Side-chain choices in a minibinder for an AA9 lytic polysaccharide monooxygenase

The target, an AA9 family lytic polysaccharide monooxygenase from leotiomyceta (possibly one domain of the protein): MKTFFSTVALASVFFLEAANGHYIFQRLTANGAQGGVYQNIRQNTNNNSPVTDLSSTDLRCNVGGGSGASTSTVSVAAGSSLTFTADIAVYHQGPVSFYMTKVSSAASADGSTPWFKIKEIGPTFPGGTWDLQQSYSVNIPSCVPAGEYLVRIEQLAIHNPGAAPQFYISCAQVKVTGGGSKSFSGVSIPGHVKATDPGYTANIYNNFNSYTVPGPKVSTC

The starting design, a minibinder of 66 residues: LEEQIRNVERDIRILQELLRRAQSSPERFSPWIQQHIQDLQEDIQDAQDYLQELREELAAEQAQQQ

The two are predicted to dock like this:
């Protein structure tokens, strides 16, 4: 009877949990004042996990973000700046996009109305360098009609070519004052990003010399 | 291909530095920082897995040049 005992020094084994993500946009700065956690941002129920299903209505305002009844709506002037702040700095490579949708009531809207893009932040070339921050700002277009809106931040992490891109999403509730009468075309969410979009399928490590942020064009006054 | 490998190696080093900073944080025992540490460890493993795929591709490419 022979017994082979191989002494294997086990290296420290990291147990990785695939279900968890990395950051949550939790605070809105409006009118020069930073709001509380989830005060003007709809609270999600998936912790810091991303949304990865391109067909899910969770792409609108994150998991559980279809309910805004417990979220305050802040009044802001058209043309003014909003800043979204995450709990930790964004550190996965990928674009940031901002959307708005005009709604009858920010507190009750489910995000099913058409969305228009108001800003996008892609990489800088040469080099393919990403703008990785804890806070991102956007101006409300000065020409949009007064009324209630959802304002949506999306960071699409494309850092891992071996896995589905990750959406980090939050919606703010705003009432826009002033403004104009310009109506922008919108798109549905889900459906604003397609699995075949070059900016969704990009491999940031392979001949990465240009990038098109997925979704509609930025609407400009 | 070699440039892709260098770029992935650089990004792994960045993630490892972020992990070191999180593990050395005064707040490292909070559930929030512990979750961030686990997320960084997963990210490093994913990047190392992709790096291995690239290295295997390079080795196959070099064998075909023989």
């Amino acid at each position: 009877m022979k017994t082979f005992f191989s002494t294997v020094a086990l290296a420290s084994v990291f147990f990785l949990e695939a279900a968890n993500g990395h950051y949550i946009f939790q605070r809105l700065t409006a009118n020069g004042a930073q709001g509380g956690v989830y005060q003007n941002i709809r609270q999600n129920t998936n912790n810091n996990s991303p949304v990865t299903d391109l067909s899910s209505t969770d792409l609108r305002c994150n998991v559980g973000g279809g309910s805004g009844a417990s979220t305050s709506t802040v009044s802001v002037a058209a043309g003014s700046s909003l800043t979204f702040t995450a709990d930790i700095a964004v550190y996965h490579q990928g674009p940031v996009s901002f959307y708005m949708t005009k709604v009858s009531s920010a507190a009750s809207a489910d995000g099913s109305t058409p969305w228009f893009k108001i800003k996008e932040i892609g990489p800088t070339f040469p080099g393919g360098t990403w703008d990785l921050q804890q806070s991102y700002s956007v101006n409300i277009p000065s020409c949009v009609p007064a009324g209630e809106y959802l304002v949506r931040i999306e960071q699409l992490a494309i850092h891992n070519p071996g896995a589905a891109p990750q959406f980090y999403i939050s919606c703010a509730q705003v009432k826009v004052t002033g403004g104009g009468s310009k109506s922008f075309s919108g798109v549905s969410i889900p459906g604003h990003v397609k699995a075949t979009d070059p900016g969704y399928t990009a491999n940031i490590y392979n001949n990465f010399n240009s990038y098109t942020v997925p979704g509609p064009k930025v609407s400009t006054c | 291909l070699e440039e892709q490998i260098r770029n992935v190696e650089r990004d792994i080093r960045i993630l490892q530095e972020l992990l070191r900073r999180a593990q050395s944080s005064p707040e490292r025992f909070s559930p929030w920082i512990q979750q961030h540490i686990q997320d960084l460890q997963e990210d490093i493993q994913d990047a190392q897995d992709y790096l291995q795929e690239l290295r295997e591709e390079l080795a196959a490419e070099q064998a075909q040049q023989q």

The site lay in the target's loops, where the rings of H22, Y91, H92 and Y205 sat among polar residues such as N48 and Q93. The binder met it with two helices. On helix 1, Q4, V8 and D11 gathered around target Y205, while L15 and L18 rested against target Y91. On helix 2, H36 and L40 also touched target Y91, D39 and D43 faced target H22, and Y50 lay against target P161 and Y205.

Every structure here was computed, and every outcome was inferred from those models without any measurement. Each variant was ranked against the working design, meaning the best sequence up to that point.

1. E42Y, on helix 2, was predicted to be severely damaging. The glutamate had only grazed target N20, yet with tyrosine there the binder could not be placed reliably on the target. Losing so faint a contact hardly explains the result, although a bulky ring may have been difficult to fit at the rim of the site. The starting sequence remained the working design.

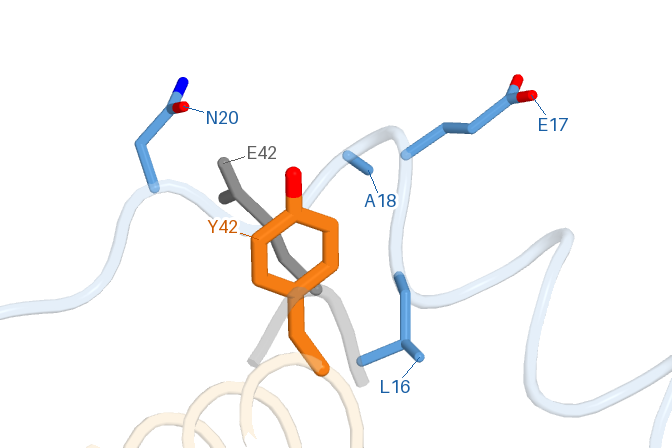
E42Y is shown with target L16, E17, A18 and N20, with the old side chain in gray, the new one in orange and the target's residues in blue. Dashes in these pictures mark polar contacts in a single prediction; the discussion ignores those that don't recur across predictions.

2. With D39K, on helix 2, the modelled interaction got much weaker. The aspartate had leaned on target H22 and hydrogen-bonded to target N48, whereas the lysine variant had no dependable binding pose. Lysine is longer, oppositely charged and unable to accept a hydrogen bond at its charged tip, so it probably could not fill the role of a compact carboxylate. D39 was kept.

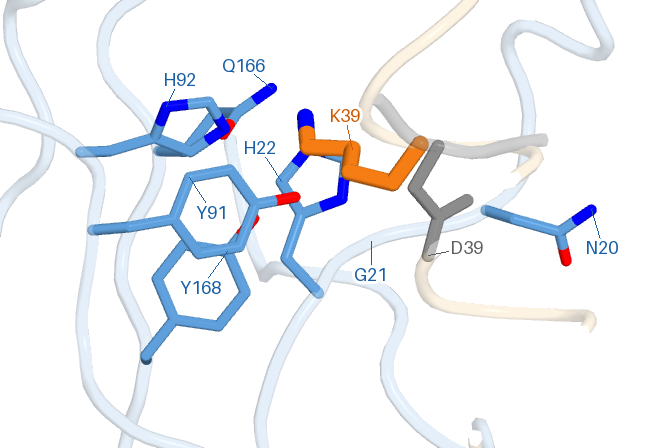
D39K is laid onto the earlier design's pose, near target N20, G21, H22, Y91 and H92.

3. Y50R, farther along helix 2, underperformed badly in silico. The tyrosine had covered target P161 and Y205 and formed a hydrogen bond with target N203. No trustworthy arrangement of the complex emerged with arginine. Proline and tyrosine rings offer largely nonpolar surfaces, which may have been a poor setting for a flexible, charged side chain. The mutation was dropped.

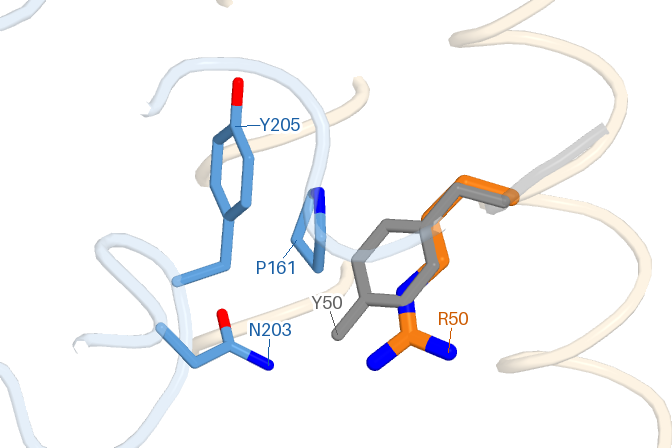
Y50R is superimposed on the earlier design's pose, beside target P161, N203 and Y205.

4. Q4Y, near the start of helix 1, was predicted to be very harmful. Glutamine had fitted against target Y205 and N206, but the tyrosine variant's position on the target was too uncertain to assign contacts. A large, rigid ring may have crowded this loop, as an aromatic neighbour does not guarantee room for stacking. Q4 stayed.

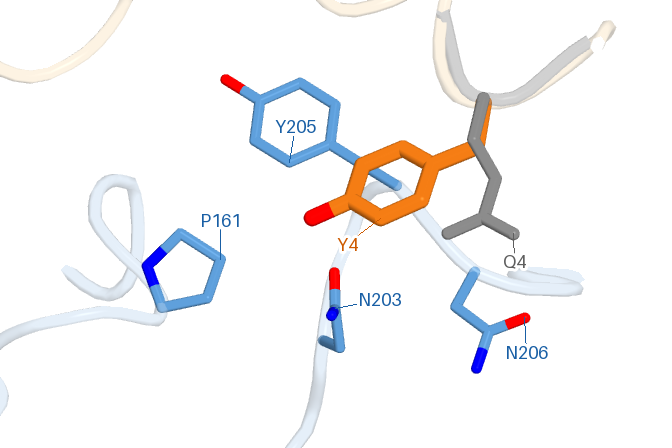
Q4Y is placed on the earlier design's pose, with target P161, N203, Y205 and N206.

5. E17R, on helix 1, outperformed the working design in silico. Neither side chain made a lasting contact with the target. Elsewhere, binder N7 gained a hydrogen bond to the backbone of target Y205 and binder D43 settled against target H22, while binder Q4 lost its packing with target Y205. The benefit was presumably indirect, perhaps arising from a changed charge balance on an acidic binder. E17R was carried forward.

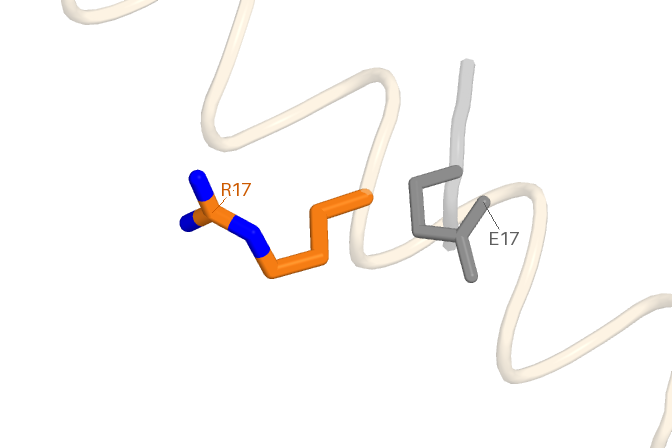
E17R is shown on the binder, with no target residue near enough to be drawn.

6. E42D was predicted to be tolerated, leaving the ranking about level. In the current working design the glutamate touched target A19, and the shorter aspartate had no consistent partner. That contact therefore seemed to contribute little. The working design kept E42.

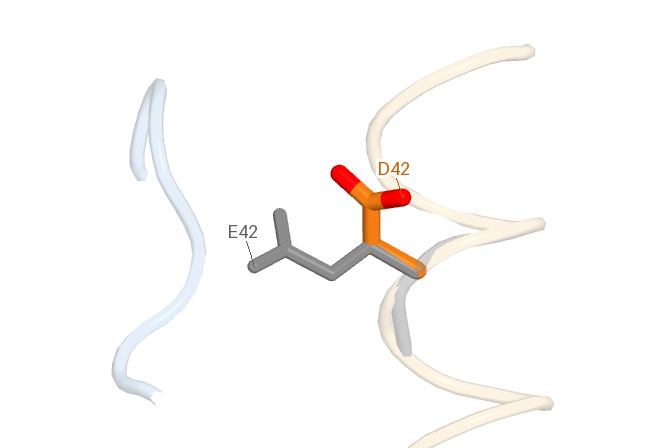
E42D is shown with the old binder laid onto the new pose and no target residue within drawing range.

7. With I14R, on helix 1, the modelled interaction got much stronger. Isoleucine had not engaged the target in any sustained way, whereas arginine hydrogen-bonded to the backbone of target Y91. Its long side chain ends in hydrogen-bond donors, which suit a backbone carbonyl. The new bond plausibly secured a loop whose tyrosine was already held by binder L15, L18, H36 and L40. I14R joined E17R in the working design.

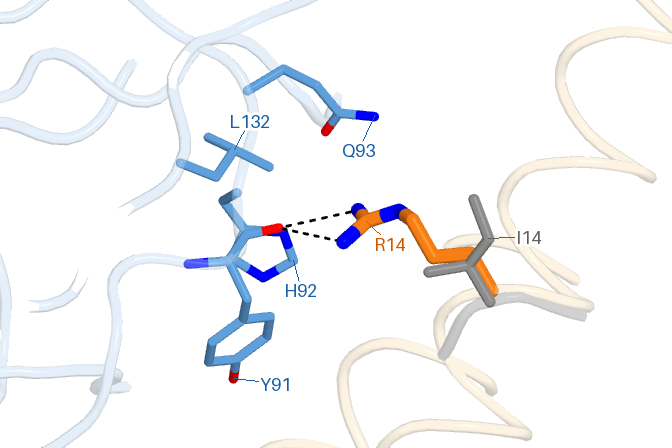
I14R appears with target Y91, H92, Q93 and L132.

8. D11Y, one helical turn earlier, was predicted to be highly damaging. The aspartate had hydrogen-bonded to target Q93 and Y205 while lying against the latter. Tyrosine instead bonded to target H92 and pressed against target Q93, H159 and Y205. These new contacts apparently could not replace the links made by a small acid, a reminder that touching more of a target need not mean fitting it better. D11 was retained.

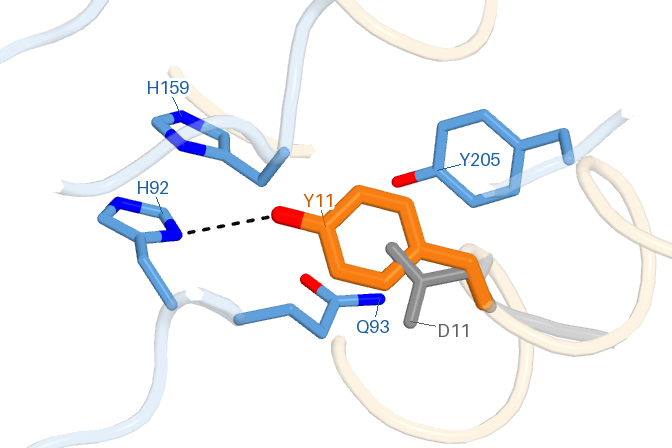
D11Y is shown with the old binder laid onto the new pose, among target H92, Q93, H159 and Y205.

9. D43E, on helix 2, underperformed by a wide margin in silico. Aspartate had formed hydrogen bonds with target H22, Y91 and H92. Glutamate lay against both histidines but kept only the bond to H22. The binder also shifted, so that its L15 no longer packed against target Y91 and its Y50 lost the bond to target N203. Since the charge was unchanged, the extra methylene probably put the carboxylate out of register with its partners. The mutation was not kept.

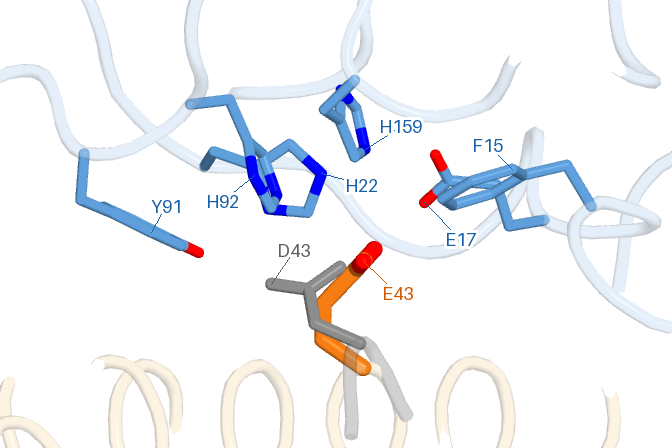
D43E is drawn with target residues including H22, Y91, H92 and H159.

10. E42I was predicted to be harmless, with no real gain. Isoleucine brushed target A19 and N20 as lightly as glutamate had. Together with E42D, this suggested that the position needed neither a charge nor an exact length. The trouble with tyrosine may have been its bulk, though that was tested in an earlier design. E42 again stayed.

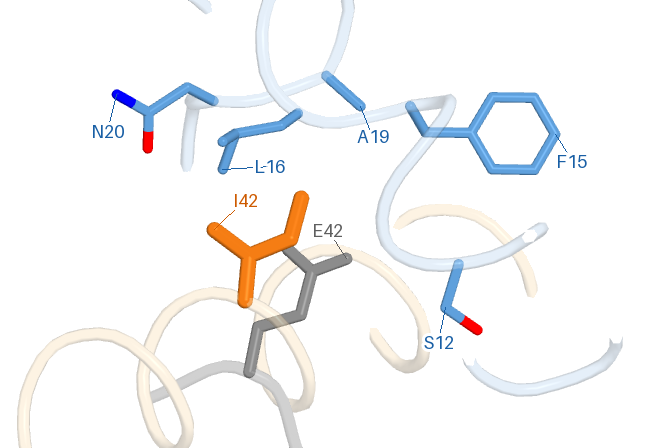
E42I is seen alongside target S12, F15, L16, A19 and N20.

11. D46E, on helix 2, left the modelled interaction about as strong as before. The aspartate had just reached target N160, and glutamate made glancing contact with target N20 and N160, while binder Y50 lost its hydrogen bond to target N203. The lengthening that had been costly at position 43 was absorbed here, probably because D46 had no precise bonding geometry to preserve. The working design did not change.

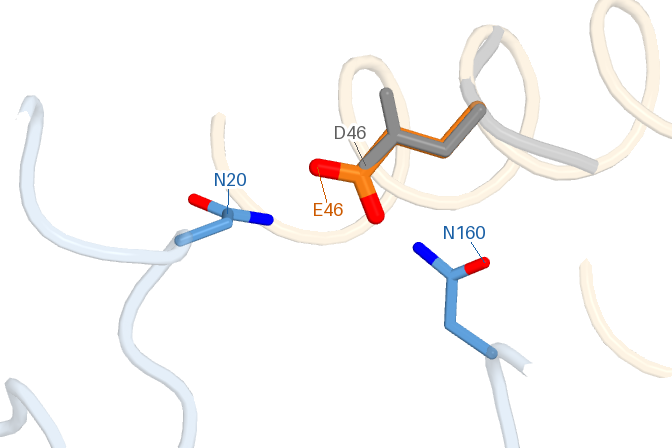
D46E is shown with target N20 and N160.

12. Y50L performed on a par with the working design in silico. Tyrosine had rested on target P161 and bonded to target N203. Leucine packed against target P161 and Y205, and binder Q4 picked up a hydrogen bond to target N203. Set beside Y50R, this suggested that nonpolar packing mattered more than the tyrosine hydroxyl, although the new Q4 bond may have compensated and the two variants had different backgrounds. Y50 was retained.

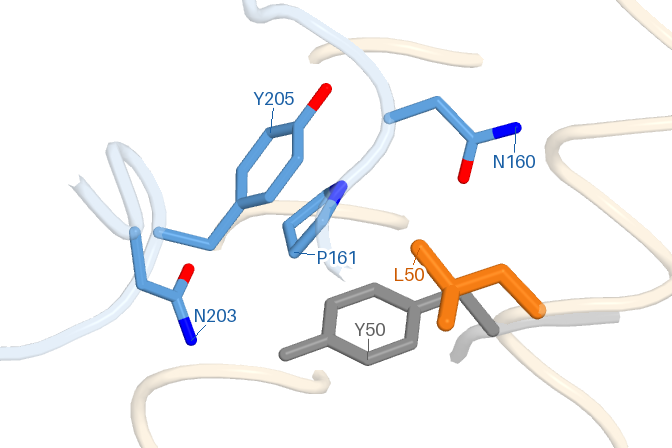
Y50L appears beside target N160, P161, N203 and Y205.

13. D43H was predicted to be strongly harmful. Where aspartate had tied together target H22, Y91 and H92, histidine left the complex without a credible pose. An imidazole is larger than a carboxylate and usually neutral, so it probably could not accept the same set of hydrogen bonds. As with glutamate, the result pointed to a close fit around D43, which was kept.

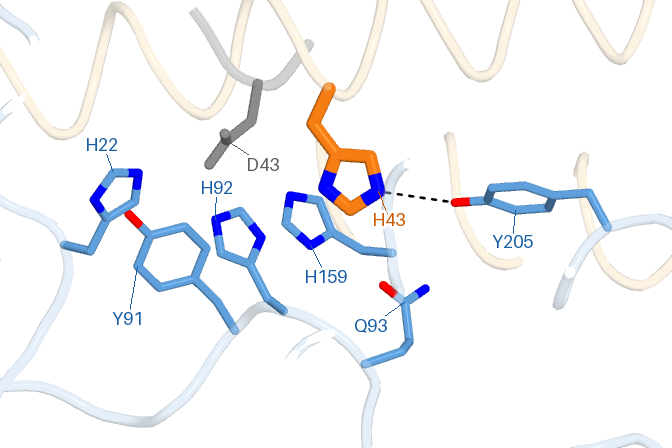
D43H is drawn among target H22, Y91, H92, Q93, H159 and Y205.

14. W32R, early in helix 2, was predicted to be advantageous. Tryptophan had found no stable partner on the target. Arginine formed a salt bridge with target D87, hydrogen-bonded to the backbone of target H22 and lay along target I88. The gain likely came from a side chain that could supply charge, donors and a packing surface together. W32R was carried forward with I14R and E17R.

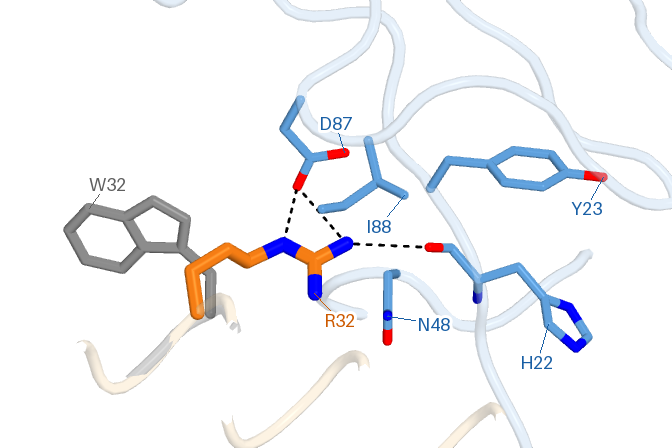
W32R is shown with target H22, Y23, N48, D87 and I88.

15. Q4A was predicted to be tolerated, with little change either way. Glutamine had been touching target N206, and alanine sat against both target Y205 and N206. A methyl group thus appeared sufficient, consistent with the idea that tyrosine had been too large here. The working design kept Q4.

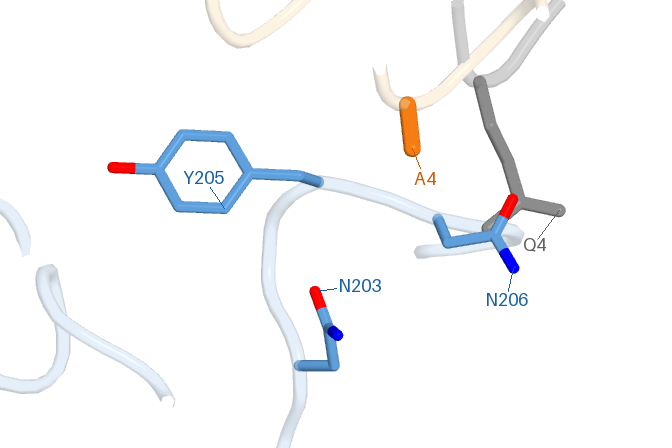
Q4A is seen next to target N203, Y205 and N206.

16. When D43E was made in the design that now carried R32, the modelled interaction got weaker. Glutamate packed against target H22 and H92 and kept the hydrogen bond to H92, but lost those to target H22 and Y91. Binder L15 again came away from target Y91, while binder E3 gained a bond to the backbone of target N207. The penalty was smaller than in variant 9, yet in neither setting did the longer acid reproduce the aspartate's network. D43 remained.

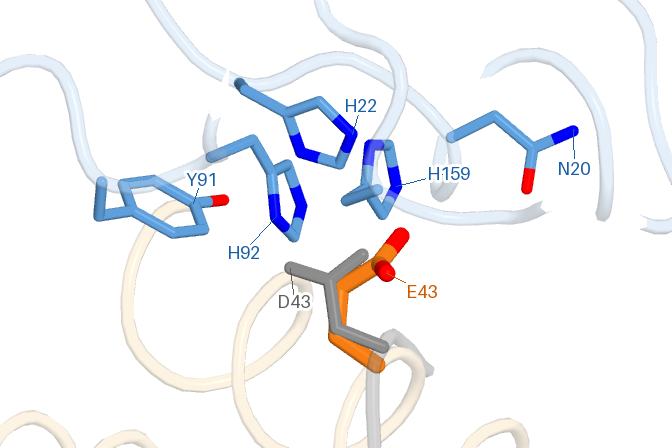
D43E is shown with target N20, H22, Y91, H92 and H159.

The best design of the series was variant 14, which combined I14R, E17R and W32R. It far outperformed the starting design in silico, and its interface was predicted with confidence.

Its sequence: LEEQIRNVERDIRRLQRLLRRAQSSPERFSPRIQQHIQDLQEDIQDAQDYLQELREELAAEQAQQQ

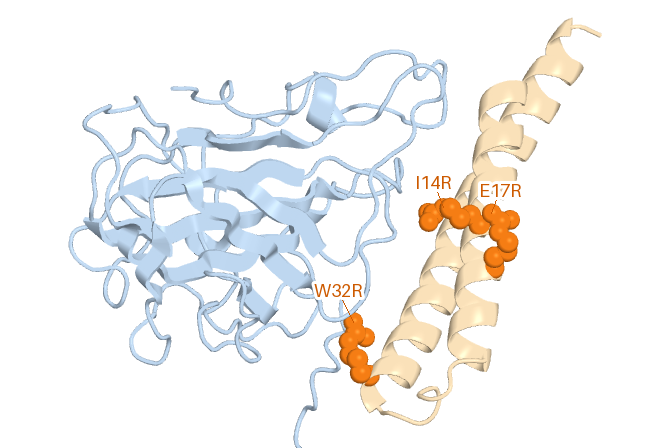
The whole final complex is shown with the target in pale blue, the binder in pale orange and the side chains changed by I14R, E17R and W32R as orange spheres.

For this target, the predictions favored short acids at the polar centre of the interface: binder D43 against target H22, Y91 and H92, binder D11 against target Q93 and Y205, and binder D39 against target N48. Around them, binder L15, L18, H36 and L40 enclosed target Y91, and binder N7 and V8 met target Y205, although none of these positions was varied. Binder position 50 was served by a side chain able to make nonpolar contact with target P161, either tyrosine or leucine.

The models also favored arginine where it could reach additional polar groups, from binder position 14 to the backbone of target Y91 and from position 32 to target D87 and the backbone of H22. Arginine at binder position 17 was favored too, with no direct contact to explain it. Binder positions 4, 42 and 46 accepted modest changes without benefit. The predictions argued against tyrosine at positions 4, 11 and 42, against lysine at 39 or arginine at 50, and against replacing D43, even with a residue as similar as glutamate.